Biochemist: What surface does the binder cover on this DUF4241 domain-containing protein from Methylobacter?

The target sequence is MLDLFANFKPSIADSVCQTIDIGKLHLPSGRIFCCDPFLSDEVNALDITVAPGRYDVKLCIASLPEWGKRVALAGLIISKHAPMRWQEATYSIDGEQLSGFPVDAGLACFMDQETRQRFIQIFDDFYTANPDGNYYDDVLADEFKLSADPNNPHACGDWTLHYPSKDSPINIAMFASGLGDGFYQAFWGMDFMDRPAMLIIDFGLLEN

The starting binder, a 66-residue minibinder, is GFTEKELARLNDVFERFVERKFQRYLKFYKKEYGEEGVDEDEVFELMLRDNAEAIERFRESVFRRR

Predicted starting complex, target first:
Amino acid sequence: MLDLFANFKPSIADSVCQTIDIGKLHLPSGRIFCCDPFLSDEVNALDITVAPGRYDVKLCIASLPEWGKRVALAGLIISKHAPMRWQEATYSIDGEQLSGFPVDAGLACFMDQETRQRFIQIFDDFYTANPDGNYYDDVLADEFKLSADPNNPHACGDWTLHYPSKDSPINIAMFASGLGDGFYQAFWGMDFMDRPAMLIIDFGLLEN
Amino acid sequence: GFTEKELARLNDVFERFVERKFQRYLKFYKKEYGEEGVDEDEVFELMLRDNAEAIERFRESVFRRR
């Protein structure tokens, strides 16, 4: 069993973090966005591109004394190889290499660049048809509820694999962003041959 | 530390973060009270008060260190 979250944060205790597998993200181009799904215009695709394909997404759910269960880390599994070193996942805007992304909706995501392009159109179409609507409330909330604890009727759920179009297998891995709104960073885990093995978004809840 | 360009970018990101929250508050209060019934300075102060923890977390994550 690959414990990639403990690889990233060695002091993590198994009793603090529960790892869950939320399914496979489709990367038709392999060019990845880490962002708030509604603020993808604040960033660009990450500088490292992976092979097109389908990749497992895992979450570290931390149980915190004051805050309860929260998504502390999100991971996209690129290969079977163990990460040997970690580096910031950067992107570039106008020739400047940058890191990190803002969150205004309390959500972060992994999505492919082609998926982003299609999602922007679907999102715009939604608001054209529903100018007083809300994409989360009207479209996503029921999907998120499916990941909620079935014994807690008030839980909203922490994640969904969102399919913006019924006729396409493209999807977006969306998850709660730790304590909510903020500014967060992602990291590449590089294997023994300096190839990307894993991508992690760190919501800043766990000490090293 | 951050370079001057990195600090400028991070300040711009932070300003957009705050501005987006402010515009949501304005839209809500103008809908509730009409445009002439809304004092924008009071709405800005209310937004800052209501979002103090989110703003602090954003600042800490952005400017903490490199």
């Amino acid at each position: 069993m690959l414990d990639l979250f403990a690889n990233f944060k060695p002091s993590i205790a198994d009793s603090v973090c529960q790892t869950i597998d939320i399914g496979k993200l489709h990367l038709p181009s392999g060019r990845i966005f880490c962002c708030d799904p509604f603020l993808s215009d604040e960033v660009n695709a990450l500088d490292i591109t992976v092979a097109p394909g389908r990749y497992d997404v895992k979450l570290c759910i931390a149980s915190l004394p004051e805050w309860g269960k929260r998504v502390a880390l999100a991971g996209l599994i690129i290969s079977k190889h163990a990460p040997m070193r970690w580096q910031e996942a950067t992107y570039s805007i106008d020739g400047e290499q940058l890191s990190g992304f803002p969150v205004d909706a309390g959500l972060a995501c992994f999505m492919d660049q082609e998926t982003r392009q299609r999602f922007i159109q679907i999102f715009d179409d939604f608001y054209t048809a529903n100018p007083d609507g809300n994409y989360y409330d009207d479209v996503l909330a029921d999907e998120f509820k499916l990941s909620a604890d079935p014994n807690n009727p008030h839980a909203c759920g922490d994640w969904t694999l969102h399919y913006p179009s019924k006729d396409s297998p493209i999807n977006i891995a969306m998850f709660a962003s730790g304590l909510g709104d903020g500014f967060y960073q992602a990291f590449w885990g590089m294997d023994f041959m300096d190839r990307p093995a894993m991508l992690i978004i760190d919501f800043g809840l766990l000490e090293n | 530390g951050f370079t001057e360009k990195e600090l400028a970018r991070l300040n711009d990101v932070f300003e957009r973060f705050v501005e987006r929250k402010f515009q949501r508050y304005l839209k809500f209060y103008k809908k509730e009270y009409g445009e002439e019934g809304v004092d924008e300075d009071e709405v800005f102060e209310l937004m800052l008060r209501d979002n103090a923890e989110a703003i602090e977390r954003f600042r800490e994550s952005v400017f903490r260190r490199r």

Structural biologist: Its two helices lie across strands and loops, covering a hydrophobic patch formed by the target's L98, P102 and F183, bordered by the acidic E42, E96, D104 and D181. Every structure and binding effect here is computed, and none is measured.

Biochemist: The first design makes R9N and S61T in the binder. R9, in the first helix, hydrogen bonds to the target's Y91 and rests on L98. S61, in the second, touches the target's F183 and hydrogen bonds to its backbone. What happens to affinity?

Structural biologist: It is predicted to rise, so this becomes the baseline. N9 keeps L98 but loses Y91, while T61 retains the serine's contacts. Threonine's extra methyl may suit the aromatic neighbour, but neither substitution can be credited separately.

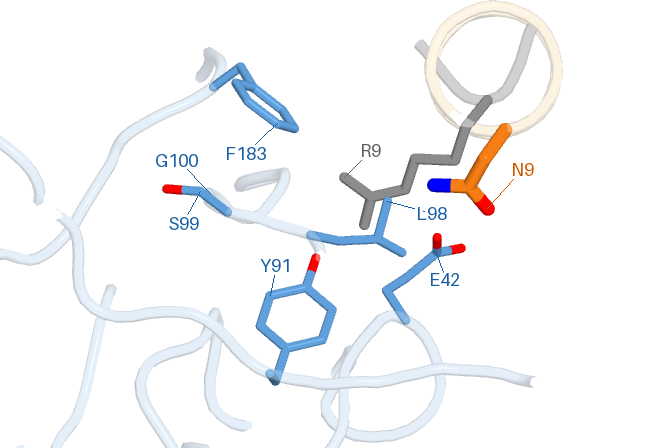
R9N near target Y91 and L98, with the old side chain gray, the new one orange and target residues blue. Only one of the repeated predictions is pictured each time, with dashes for its possible hydrogen bonds; the text goes by what most predictions agree on, which may be fewer bonds.

Biochemist: Next come E6I, R16Q and K21E, along the first helix. E6 sits near the like-charged target E96, while R16 and K21 form salt bridges with target E42 and D181. What's the verdict?

Structural biologist: Unfavorable: much weaker predicted binding, with no reliable placement on the target. Glutamine gives up a positive charge and E21 would face an aspartate, which probably outweighs any relief at position 6.

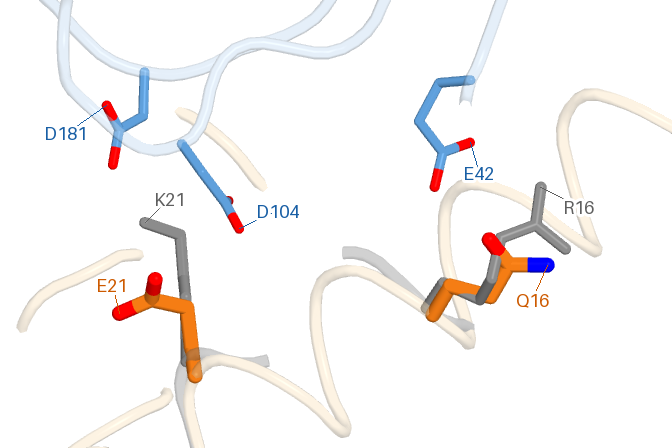
K21E and R16Q laid onto the baseline pose, near target E42, D104 and D181.

Biochemist: The binder's F17, in the first helix, lies against target D181 and G182. Does F17Y improve, impair or maintain binding?

Structural biologist: It likely improves it, and Y17 is carried forward. The ring contacts D104 and D181, and the tyrosine hydrogen bonds to D181. A hydroxyl plausibly suits this acidic edge better than a bare ring. The binder also shifts: its K31 pairs with target D132 and its F58 reaches P102, though a few contacts elsewhere lapse.

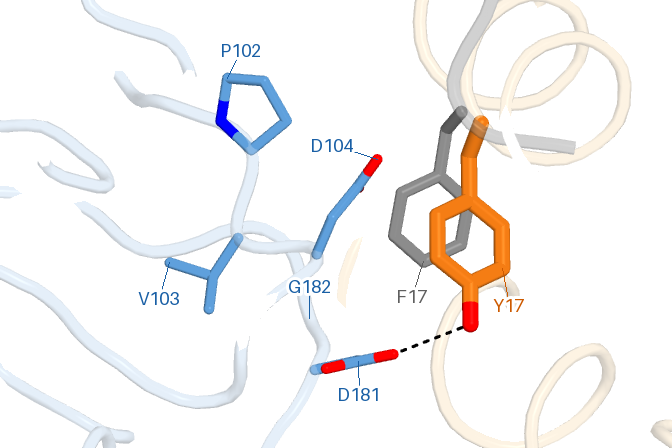
F17Y beside target D104, D181 and G182.

Biochemist: Now Y17R with F58Y. Y17 has that bond to D181, and F58, in the second helix, sits against target P102, D181 and G182. What does the pair do to affinity?

Structural biologist: It sharply reduces predicted affinity, and the binder's position becomes uncertain. Arginine may be unable to replace the ring's packing, or a hydroxyl at 58 may crowd a snug site. Either could be responsible.

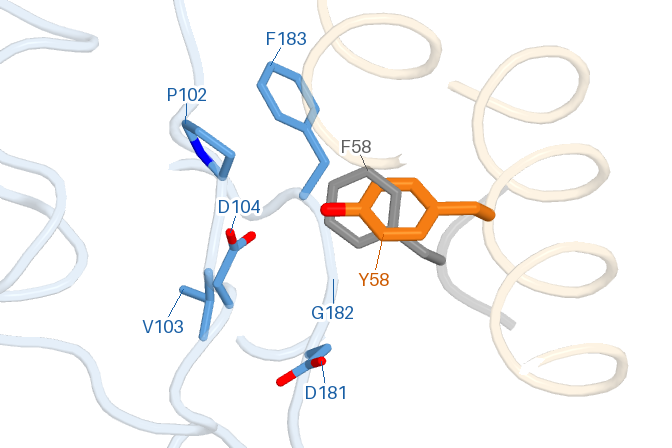
F58Y laid onto the baseline pose, near target P102, D181, G182 and F183.

Biochemist: The binder's N9 now only grazes target L98, and A54, in the second helix, has no lasting target contact. What's the verdict on N9R with A54K?

Structural biologist: Unfavorable: modelled binding is far weaker, with no dependable pose. Positive charges seem reasonable against an acidic surface, and the contacts don't explain the loss.

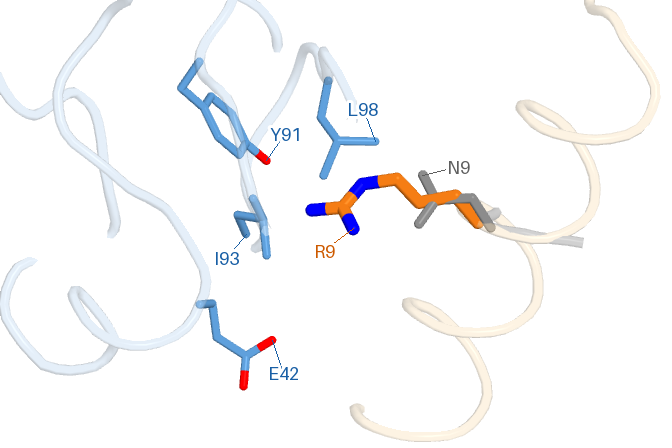
N9R laid onto the baseline pose, near target Y91 and L98.

Biochemist: Estimate the effect of K5H, R24W and R66E. In the first helix, K5 and R24 pair with target E96 and D104. R66, at the binder's tail, hydrogen bonds to target Q185.

Structural biologist: They likely impair binding severely, and no convincing complex emerges. Removing or reversing these positive charges probably spoils the match to the acidic rim, though the blame can't be divided.

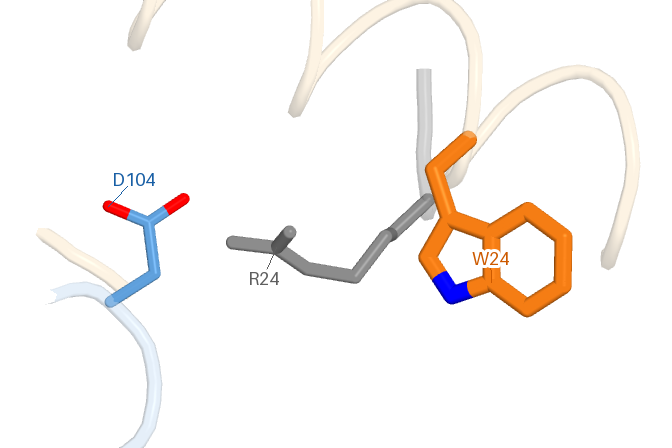
R24W laid onto the baseline pose, beside target D104.

Biochemist: The binder's V13, in the first helix, rests on target F183. What does V13I do to affinity?

Structural biologist: Predicted affinity falls steeply. I13 meets P102 instead, and the binder moves. It gains contacts with target E96 and L98, but loses the K5 salt bridge and Y17's hold on D181. The extra carbon may be awkward to fit here.

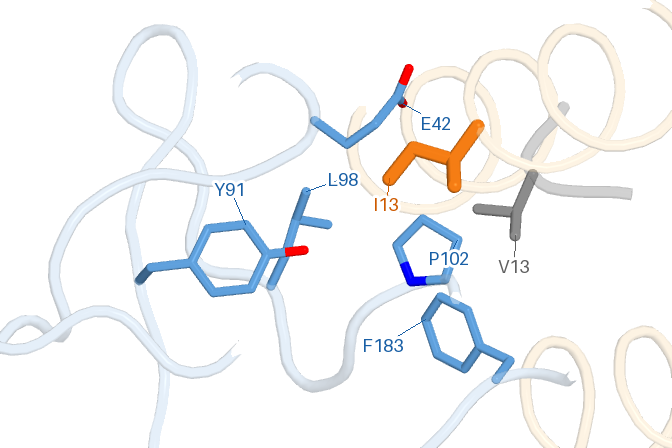
V13I near target P102 and F183.

Biochemist: What's the verdict on N9R, A54K and V62A together? N9 skims target L98, A54 has no regular partner, and V62, in the second helix, leans on target F183.

Structural biologist: Favorable: stronger predicted binding, and all three enter the baseline. R9 lies on L98 and hydrogen bonds to Y91 and the S99 backbone. K54 only brushes D181, and A62 still touches F183. The binder's R57 gains contact with L179, and F58 with F183. Only V62A separates this from the earlier N9R and A54K design, so it makes the difference in this background, perhaps by letting the helix settle closer.

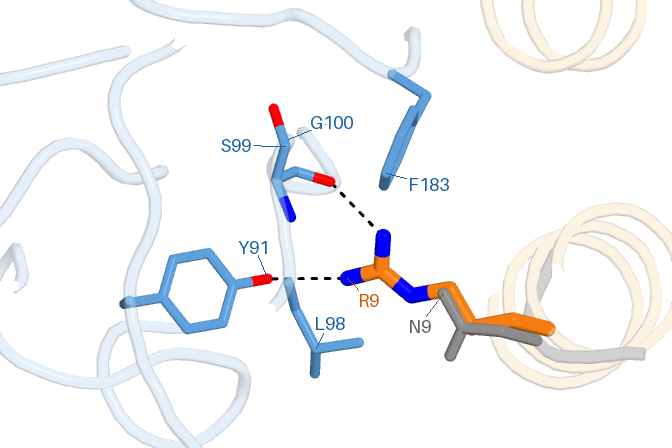
N9R among target Y91, L98, S99 and G100.

Biochemist: On this baseline, V13 still contacts target F183. Does V13I improve, impair or maintain binding here?

Structural biologist: It likely impairs it badly, leaving no trustworthy pose. Any room freed by A62 apparently isn't enough for isoleucine alone.

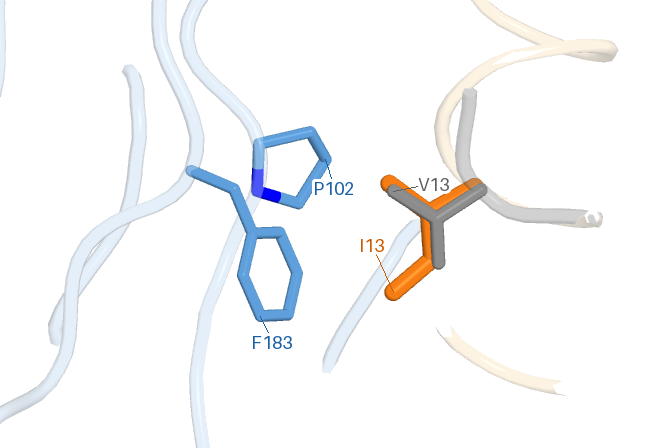
V13I laid onto the baseline pose, near target P102 and F183.

Biochemist: Take R9L with K21I. The binder's R9 engages target Y91, L98 and S99, and K21 pairs with D181. What happens to affinity?

Structural biologist: It is predicted to drop greatly. L9 keeps L98 but cannot make the side-chain hydrogen bonds, and I21 loses touch with the target. Since asparagine served at position 9 earlier, the lost salt bridge may matter more, but that isn't isolated.

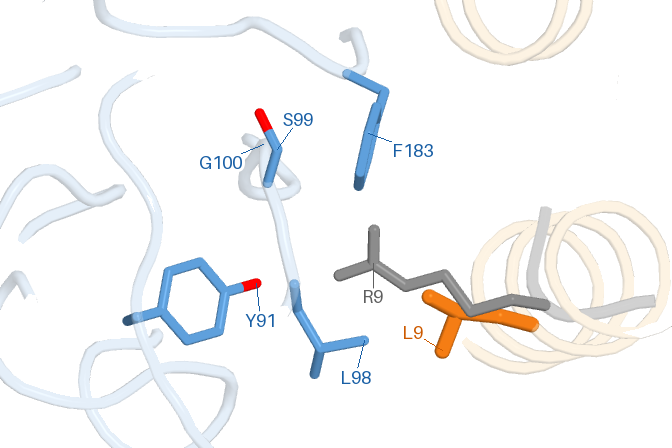
R9L near target Y91, L98 and S99.

Biochemist: What's the verdict on T3S, V13I and E35P? T3 and E35 are in binder loops without stable target contacts, while V13 is on target F183.

Structural biologist: Indifferent: no real change in predicted binding, so the baseline stays. I13 contacts F183, and S3 and P35 remain off the interface. Isoleucine can evidently fit in some settings, though the contacts don't show why.

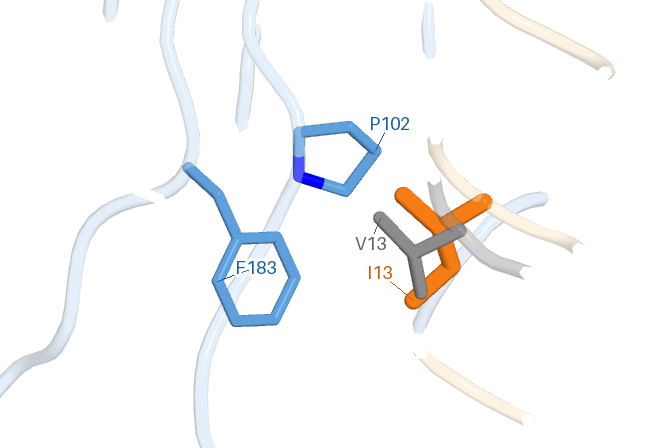
V13I beside target P102 and F183.

Biochemist: Estimate T3S with E19D and L46I. T3 is near the binder's start, E19 is in the first helix and L46 in the second. None consistently touches the target.

Structural biologist: They likely impair binding heavily, and the docking is unresolved. Aspartate favors helices less than glutamate, and isoleucine branches closer to the backbone than leucine, so the binder's own fold may suffer.

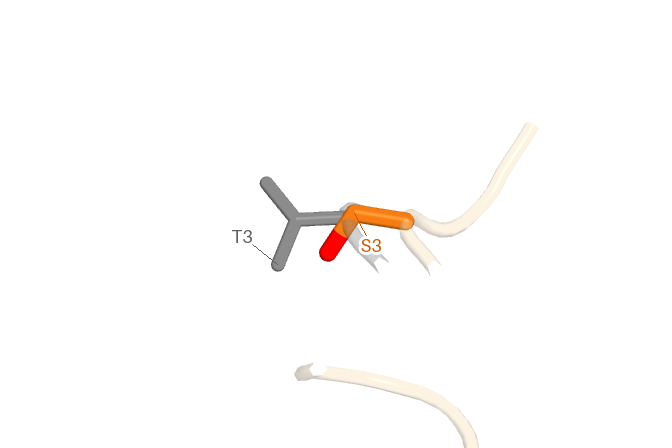
T3S laid onto the baseline pose, with no target residue close enough to draw.

Biochemist: Now T3S, V13I and R65D. T3 has no partner, V13 meets target F183, and R65, in the tail, only skirts target E88 and Q185. What do they do to affinity?

Structural biologist: They leave predicted affinity about the same, and aren't kept. I13 touches P102 and F183, while S3 and D65 make no lasting contact. Both designs that tolerate I13 include T3S, but no interface contact explains that link.

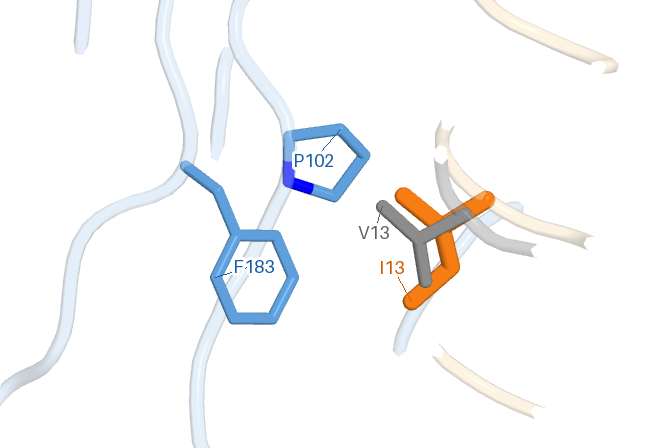
V13I near target P102 and F183.

Biochemist: What's the verdict on V13I with L46I? V13 sits on target F183, and L46 is off the interface.

Structural biologist: Unfavorable: far weaker computed binding, without a credible pose. V13I alone does as much, so this says little about L46I.

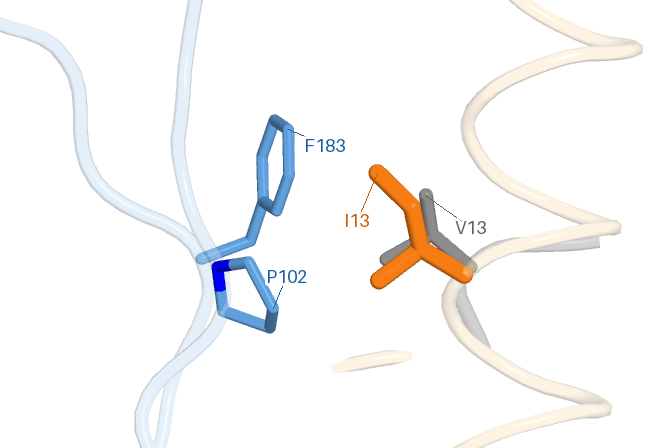
V13I laid onto the baseline pose, beside target P102 and F183.

Biochemist: Does E35P alone improve, impair or maintain binding? E35, in the loop between the binder's helices, has no regular target contact.

Structural biologist: It likely maintains it, and the baseline stands. P35 also stays clear of the target, and the loop presumably accommodates its rigidity. The binder's R9 adds contacts with the target's F183 and G100 backbone, without a clear benefit.

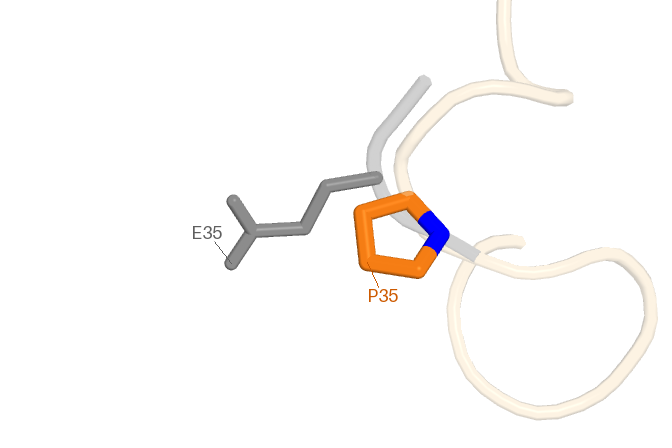
E35P, with no target residue close enough to draw.

Biochemist: And what does E19D alone do to affinity? E19, in the first helix, has no steady partner on the target.

Structural biologist: It greatly reduces predicted affinity. D19 has no partner either, yet the binder shifts. The contacts offer no explanation, although a less stable helix could disturb the nearby R16, Y17 and R20. This substitution might also account for the earlier loss with T3S and L46I.

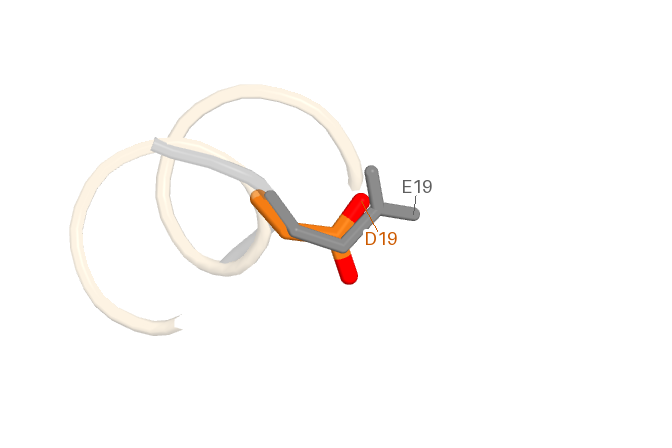
E19D with the old binder laid onto the new pose and no target residue close enough to draw.

Biochemist: Which design comes out best overall?

Structural biologist: The baseline reached with N9R, A54K and V62A. It differs from the start by F17Y, A54K, S61T and V62A, with R9 restored. Its predicted binding is far better, and its interface is modelled with confidence.

Its sequence is GFTEKELARLNDVFERYVERKFQRYLKFYKKEYGEEGVDEDEVFELMLRDNAEKIERFRETAFRRR

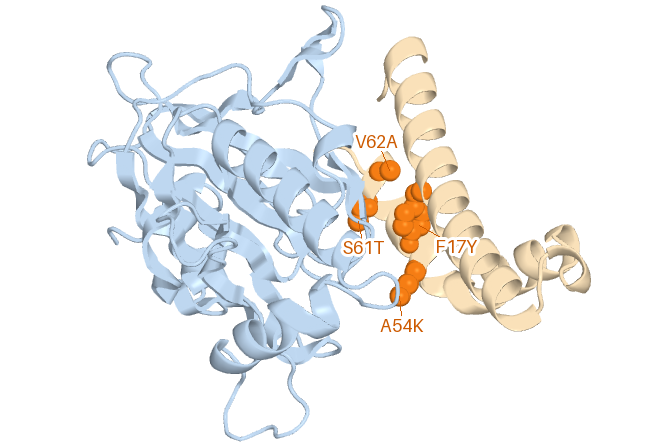
The final complex, with the target pale blue, the binder pale orange and side chains that differ from the start as orange spheres.

Biochemist: So what does this target want from a binder?

Structural biologist: The predictions favor a closely fitted hydrophobic centre around the target's F183, made by the binder's L10, V13, F58, T61 and A62. Valine is the safer choice at 13, alanine is preferred at 62 alongside R9 and K54, and T61 supplies a hydrogen bond to the target's backbone. Position 17 favors tyrosine, which both packs and bonds to D181.

Around that centre, they favor positive side chains: binder K5 for target E96, R16 for E42, R20 for E42 and D104, K21 for D181, and K31 for D132. The binder's R9 reaches Y91, L98 and S99, and its R57 rests on L179.

They disfavor stripping those rim charges, although that evidence comes from combined substitutions. Extra bulk at 13 is risky, as is changing Y17 and F58 together. Aspartate at 19 is also best avoided, even though that position makes no steady contact with the target.